User: The target is a bacterial DUF6794 domain-containing protein.

Target sequence: MSDEVRWPRTVDQAVGVLLGLLPEDQKAKIAAMAECDLIMLHFGLGAWIRSHFGLWSGNEALLADTGTRHADDAAMVIIEALWRRLREAVVKVH

Starting nanobody, numbered sequentially: EVQLVESGGGLVQPGGSLTLSCAASGSTFSKYDMAWYRQAPGKKRELVAGIETNGNTYYMDSVKGRFTISRDNAKNSVYLQMNSLRAEDTAVYYCAAYDSGDPDFLLYWGQGTLVTVSS

Backbone model:
């Protein structure tokens, strides 16, 4: 079981990477979005996720953990999980 | 800033075809991911198809095999070829532009073009 790069292998790991990478103002903007509007991140953040987390390149563990068969759907699962995590963080801090 | 103008909407019978066009001006077109969204009466806006700067494409499941997105960077334009149209494709179609490097995820929208699929 070898990965060519250190891709996250679970949704939780993927969200953890994003929490460390995203600027705070971007996190605040995402947390403020309604759930039904998250599809607007399909390009931009979603495209970044698909390319940098190996979803086009054989990260089958992450695909399986998202419960999806396609990189597009997998990225959206990760974005929704990130969004939920950010909303929880906002509640705790404030 | 980028300005987007859609065209090509109209009334068409089920099974028919339309080509939507979106002309961009005011900025370097080649740096933007481009997409078509649509909004039917009483529904939220949804992503229909997109084409990234690297040529990678996306289609929502219900339009795969029927719709084709393409771009022409020399003409600063993106196109949506819609074939085998169905009543559920009736909506206002919006062109959108994204700079994936923009930390604000800034969205530029056109004004929309109406597509009506009816007998």
């Amino acid at each position: 079981m070898s990965d060519e790069v250190r891709w996250p292998r679970t949704v939780d790991q993927a969200v953890g990477v994003l929490l460390g990478l995203l600027p705070e103002d971007q996190k605040a903007k995402i947390a403020a979005m309604a759930e039904c509007d998250l599809i607007m991140l399909h390009f931009g953040l979603g495209a970044w996720i698909r390319s940098h987390f190996g979803l086009w390149s054989g990260n089958e563990a992450l695909l399986a953990d998202t419960g999806t068969r396609h990189a597009d759907d997998a990225a959206m699962v990760i974005i929704e999980a990130l969004w939920r995590r950010l909303r929880e963080a906002v509640v705790k801090v404030h | 800033e980028v300005q987007l103008v859609e065209s090509g909407g109209g009334l068409v019978q089920p099974g028919g075809s339309l080509t939507l066009s979106c002309a961009a001006s005011g900025s370097t077109f080649s740096k933007y991911d481009m997409a078509w969204y649509r909004q039917a009466p009483g529904k939220k806006r949804e992503l229909v198809a997109g084409i990234e700067t690297n040529g990678n494409t996306y289609y929502m499941d219900s339009v795969k095999g029927r719709f084709t997105i393409s771009r022409d960077n020399a003409k600063n334009s993106v196109y949506l070829q819609m074939n085998s149209l169905r009543a559920e494709d009736t909506a206002v179609y919006y062109c959108a532009a994204y700079d994936s490097g923009d930390p604000d995820f800034l969205l530029y929208w056109g004004q929309g073009t109406l597509v009506t699929v009816s007998s």

Model: All structures and binding effects here come from computation, not measurement.

User: What does N56→H in the binder's CDR2 do?

Model: N56 has no assignable contacts, since the starting design lacks a reliable pose. The change is predicted to boost binding and becomes the baseline. Histidine rests against target W56, suggesting that ring-to-ring contact helps settle the binder.

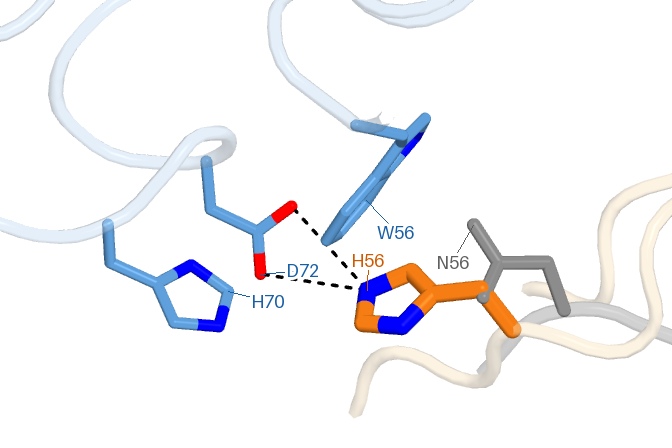
N56→H, old side chain gray and new orange, with target W56, H70 and D72 in blue. The close-ups each come from a single predicted structure, whose polar contacts are dashed; the text goes by what most predictions agree on, which may be fewer bonds.

User: What about H56→M with G101→W and F105→L in CDR3?

Model: H56 meets target W56, G101 grazes target W48, and F105 lies against target L22, Q26, I30, L41 and L45. Together they are predicted to diminish binding sharply. No dependable pose remains, possibly because two contacting rings are lost.

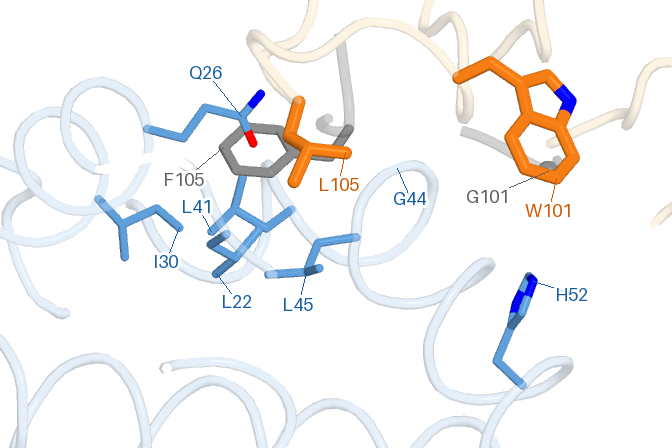
F105→L and G101→W with target L22, I30, L41 and L45.

User: And S100→A, D102→T and F105→G?

Model: In CDR3, S100 brushes target W48 and H52, D102 brushes W48, and F105 covers the target's leucine-rich patch. This variant is predicted to boost binding greatly and becomes the baseline. A100 and T102 keep those light contacts, while G105 just reaches target G44. Binder Y58, M60 and P103 gain contacts with target D72, I39 and L22 respectively, so the binder may seat better overall.

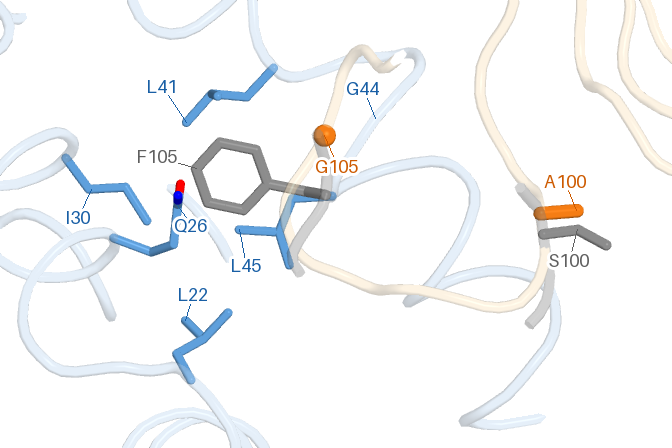
F105→G and S100→A with target L22, Q26, G44 and L45.

User: What if G105→F is made alone?

Model: G105 only skims target G44. Restoring phenylalanine is predicted to diminish binding. The ring reaches target L22 and L45, but binder P103 loses L22 and binder E52 loses its hydrogen bond to target W56. In this loop, the bulk seems to displace other contacts.

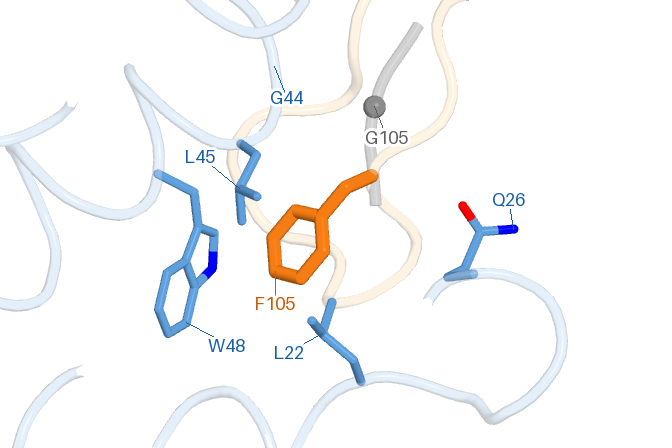
G105→F with target L22, G44 and L45.

User: How about G105→F alongside K31→L and L106→S?

Model: G105 grazes target G44; neither K31 in CDR1 nor L106 in CDR3 has a steady partner. The combination is predicted to diminish binding. F105 meets target L22, Q26, L45 and W48, and S106 brushes Q26. Binder D33, Y37 and L107 gain target F43, but binder E52, Y58 and P103 lose target F43, D72 and L22 respectively, suggesting an unfavorable shift.

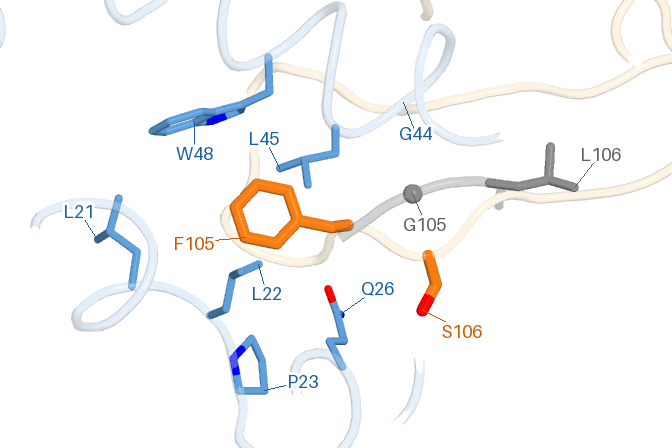
G105→F and L106→S with target L22, Q26, L45 and W48.

User: What does H56→V do?

Model: H56 leans on target W56. Valine is predicted to diminish binding severely, leaving no reliable pose. A short, branched side chain probably cannot replace a flat ring against tryptophan.

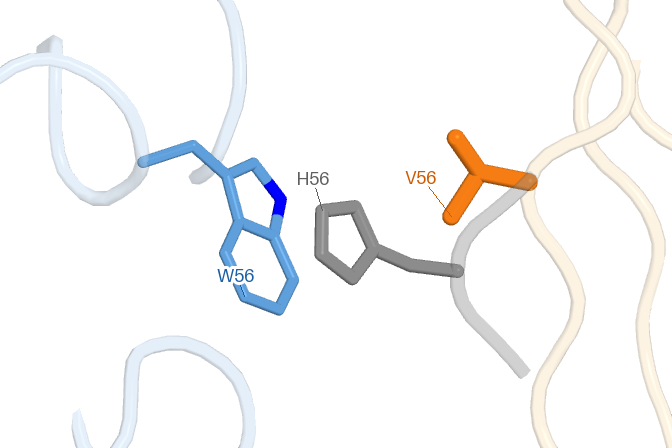
H56→V with target W56.

User: And E52→L, H56→M and P103→F?

Model: E52 in CDR2 touches target F43 and A47, forms a salt bridge with R50 and hydrogen-bonds to W56, though it lies near the like-charged D72. H56 contacts target W56, and P103 target L22 and W48. The set is predicted to diminish binding steeply. The binder cannot be placed with confidence, perhaps partly because leucine cannot make glutamate's polar bonds.

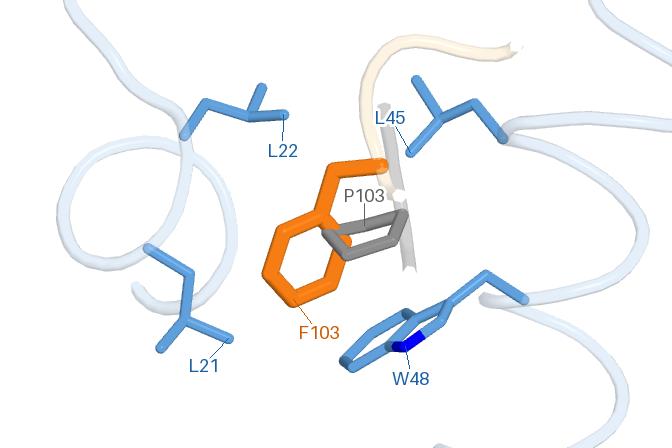
P103→F with target L21, L22, L45 and W48.

User: How does D104→F fare?

Model: D104 in CDR3 sits against target Q26. Predicted binding is essentially unchanged, so the baseline stays. Phenylalanine touches target L22, P23 and Q26, but the wider contact brings no evident benefit.

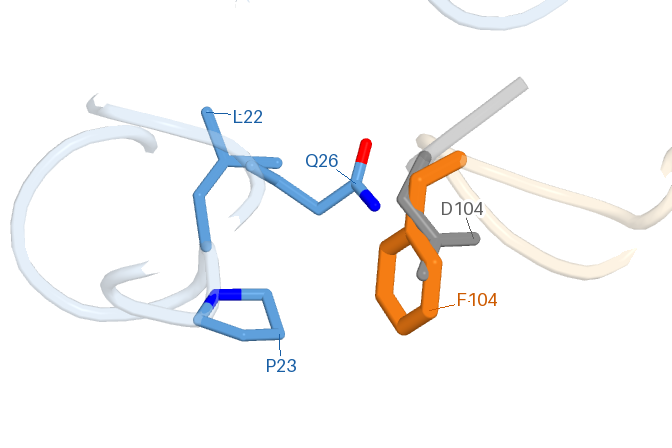
D104→F with target L22, P23 and Q26.

User: What about H56→W, Y98→D and D104→H?

Model: H56 contacts target W56, Y98 in CDR3 covers target F43 and G44, and D104 meets target Q26. These changes are predicted to diminish binding heavily. No trustworthy pose emerges; placing a charge beside the nonpolar F43 is one plausible cause.

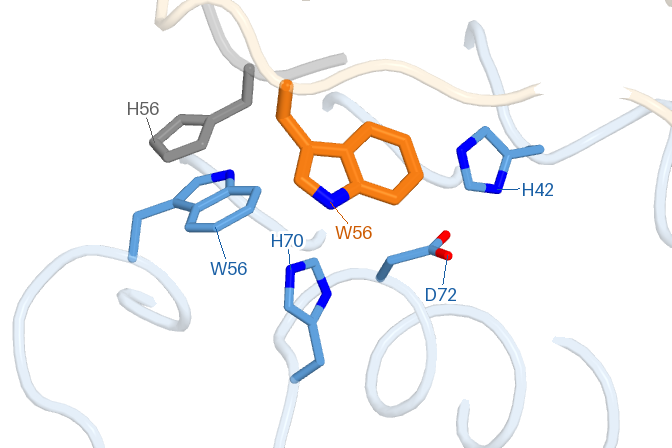
H56→W with target H42, W56, H70 and D72.

User: And N54→G in CDR2?

Model: N54 lightly touches target W56. Removing its side chain is predicted to diminish binding. Glycine has no stable contact, and binder A35, Y58 and M60 lose target F43, D72 and I39 respectively. A more flexible loop might explain these wider losses.

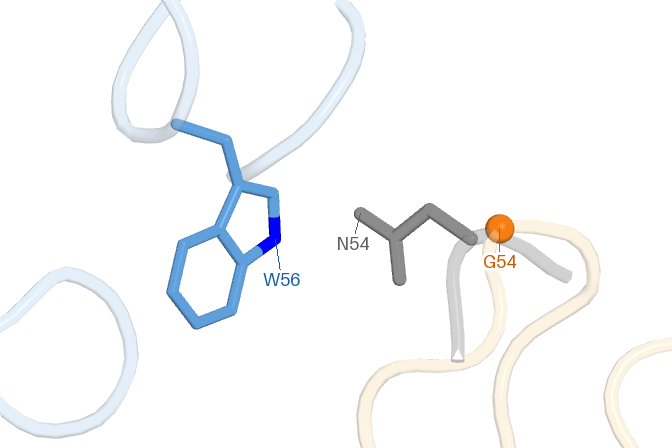
N54→G with target W56.

User: What happens with E52→F, Y58→N and G105→E?

Model: E52 bonds with target R50 and W56, Y58 in CDR2 lies against target H42, F43 and D72, and G105 skims target G44. The variant is predicted to diminish binding greatly. Its placement is uncertain, possibly reflecting the loss of both salt bridge and tyrosine ring.

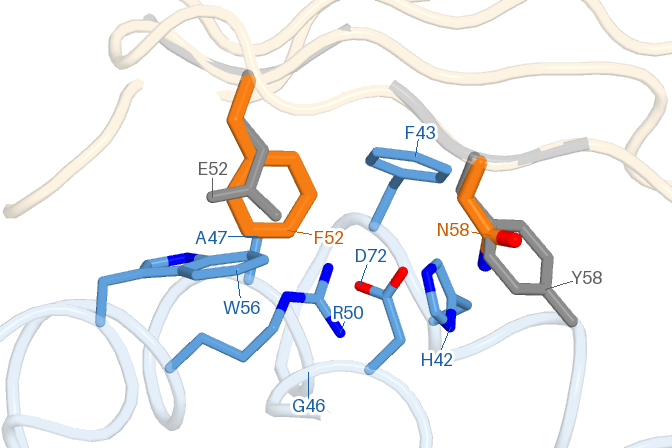
E52→F and Y58→N, laid onto the earlier design's pose, with target H42, F43, R50 and D72.

User: And Y58→D by itself?

Model: Y58 contacts target H42, F43 and D72. Aspartate is predicted to diminish binding sharply. It hydrogen-bonds to H42 and still touches F43, but sits near D72, where the negative charges likely repel. Binder A35 and M60 also lose packing, and E52 its hydrogen bond to target W56.

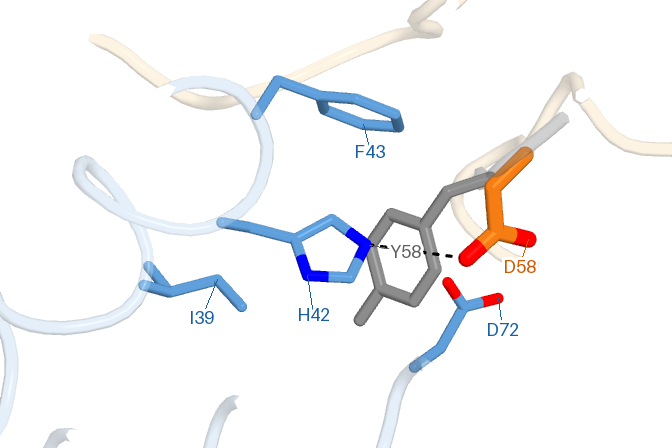
Y58→D with target I39, H42, F43 and D72.

User: What of H56→V, Y98→R and D104→F?

Model: H56 rests on target W56, Y98 on target F43 and G44, and D104 on target Q26. Changing all three is predicted to diminish binding severely. There is no credible pose, and H56→V may suffice to explain that, since it does the same alone.

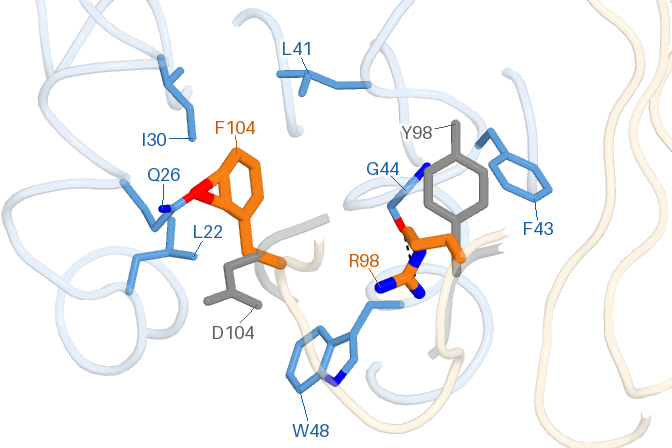
D104→F and Y98→R with target L22, Q26, F43 and G44.

User: How do E52→P, Y58→F and Y98→F fare?

Model: All three original residues touch target F43, and E52 also bonds with target R50 and W56. This combination is predicted to diminish binding strongly, and the pose becomes unreliable. Proline may distort CDR2, or the lost polar groups may matter; the effects cannot be separated.

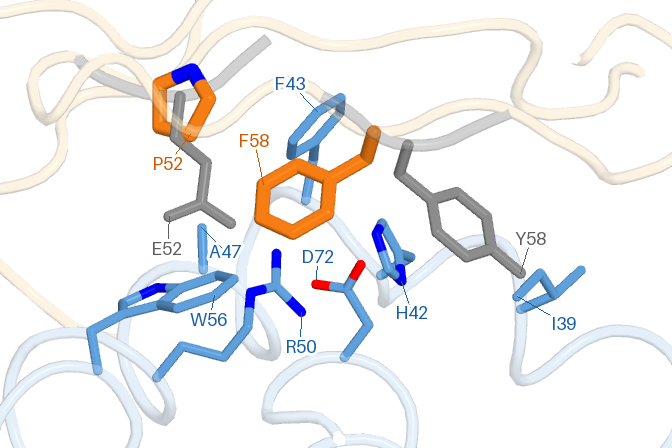
Y58→F and E52→P with target H42, F43, R50 and W56.

User: What does P103→M do?

Model: P103 nestles against target L22 and W48. Methionine is predicted to diminish binding. It keeps both, adds target L21 and L45, and makes a backbone hydrogen bond with L45, while binder D33 gains target F43. However, binder E52 loses target A47 and its bond to W56, and binder Y58 loses F43. The gains apparently come at CDR2's expense.

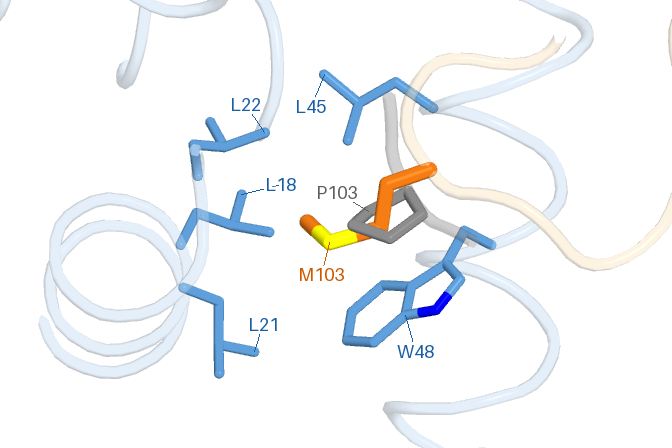
P103→M with target L21, L22, L45 and W48.

User: And G50→L, H56→V and Y58→W, all in CDR2?

Model: G50 grazes target F43, H56 meets target W56, and Y58 touches target H42, F43 and D72. The trio is predicted to diminish binding steeply. No clear pose survives; crowding near F43 may compound the effect of valine.

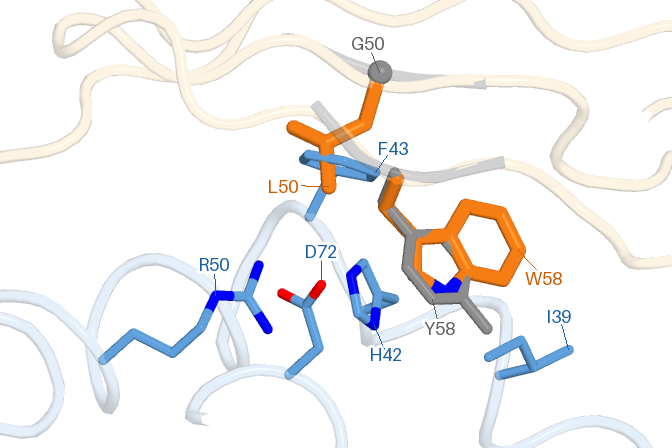
Y58→W and G50→L, laid onto the earlier design's pose, with target H42, F43 and D72.

User: What about G105→F, L106→S and L107→A?

Model: G105 skims target G44, and neither CDR3 leucine has a lasting contact. Together the changes are predicted to boost binding greatly, giving a new baseline. F105 fits against target Q26, K29, I30, L41, G44 and L45, with a backbone hydrogen bond to Q26. S106 brushes Q26 and A107 has no steady partner. Binder D104 gains a hydrogen bond to Q26, though E52 loses target F43. Since phenylalanine is unfavorable alone or with K31→L and L106→S, shrinking both neighbors may let the ring settle.

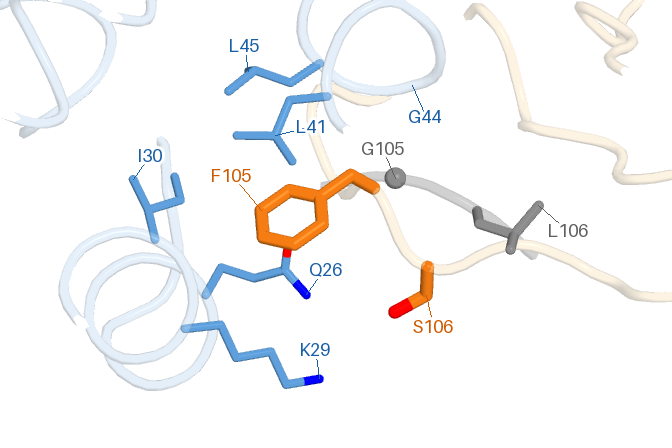
G105→F and L106→S with target Q26, K29, I30, L41 and L45.

User: Which design comes out best overall?

Model: This latest baseline carries N56→H, S100→A, D102→T, L106→S and L107→A, with F105 restored. Together they are predicted to boost binding greatly over the start, with a confidently modelled interface.

Final sequence: EVQLVESGGGLVQPGGSLTLSCAASGSTFSKYDMAWYRQAPGKKRELVAGIETNGHTYYMDSVKGRFTISRDNAKNSVYLQMNSLRAEDTAVYYCAAYDAGTPDFSAYWGQGTLVTVSS

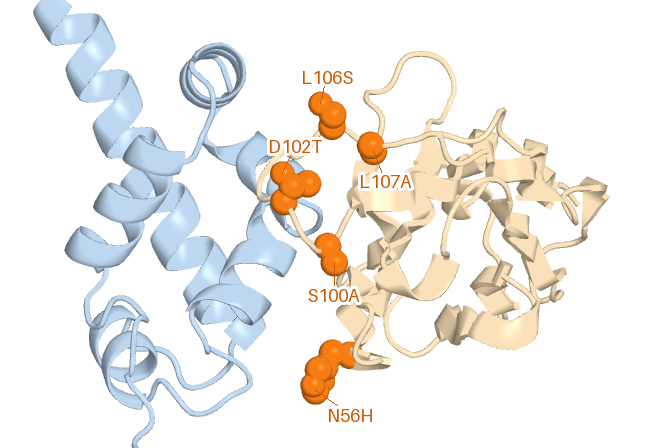
The final complex, target pale blue and binder pale orange, with side chains differing from the start as orange spheres.

User: What does this target want from a binder?

Model: The predictions favor surrounding target F43 with nonpolar and aromatic side chains, here binder A35, L47, Y58 and Y98. In CDR2, they favor histidine at 56 against target W56, and glutamate at 52 bonding with target R50 and W56, although E52 and Y98 are never changed alone. Framework Y37 and M60 cover target M40 and I39, while binder K44 pairs with target D37.

In CDR3, they favor proline at 103 against target L22 and W48, and phenylalanine at 105 in the hydrophobic patch around target I30, L41 and L45, when small residues follow at 106 and 107. Position 104 appears more tolerant.

They disfavor valine at binder position 56, glycine at 54, aspartate at 58 beside target D72, and CDR3 bulk that adds local contacts while pulling CDR2 from its partners.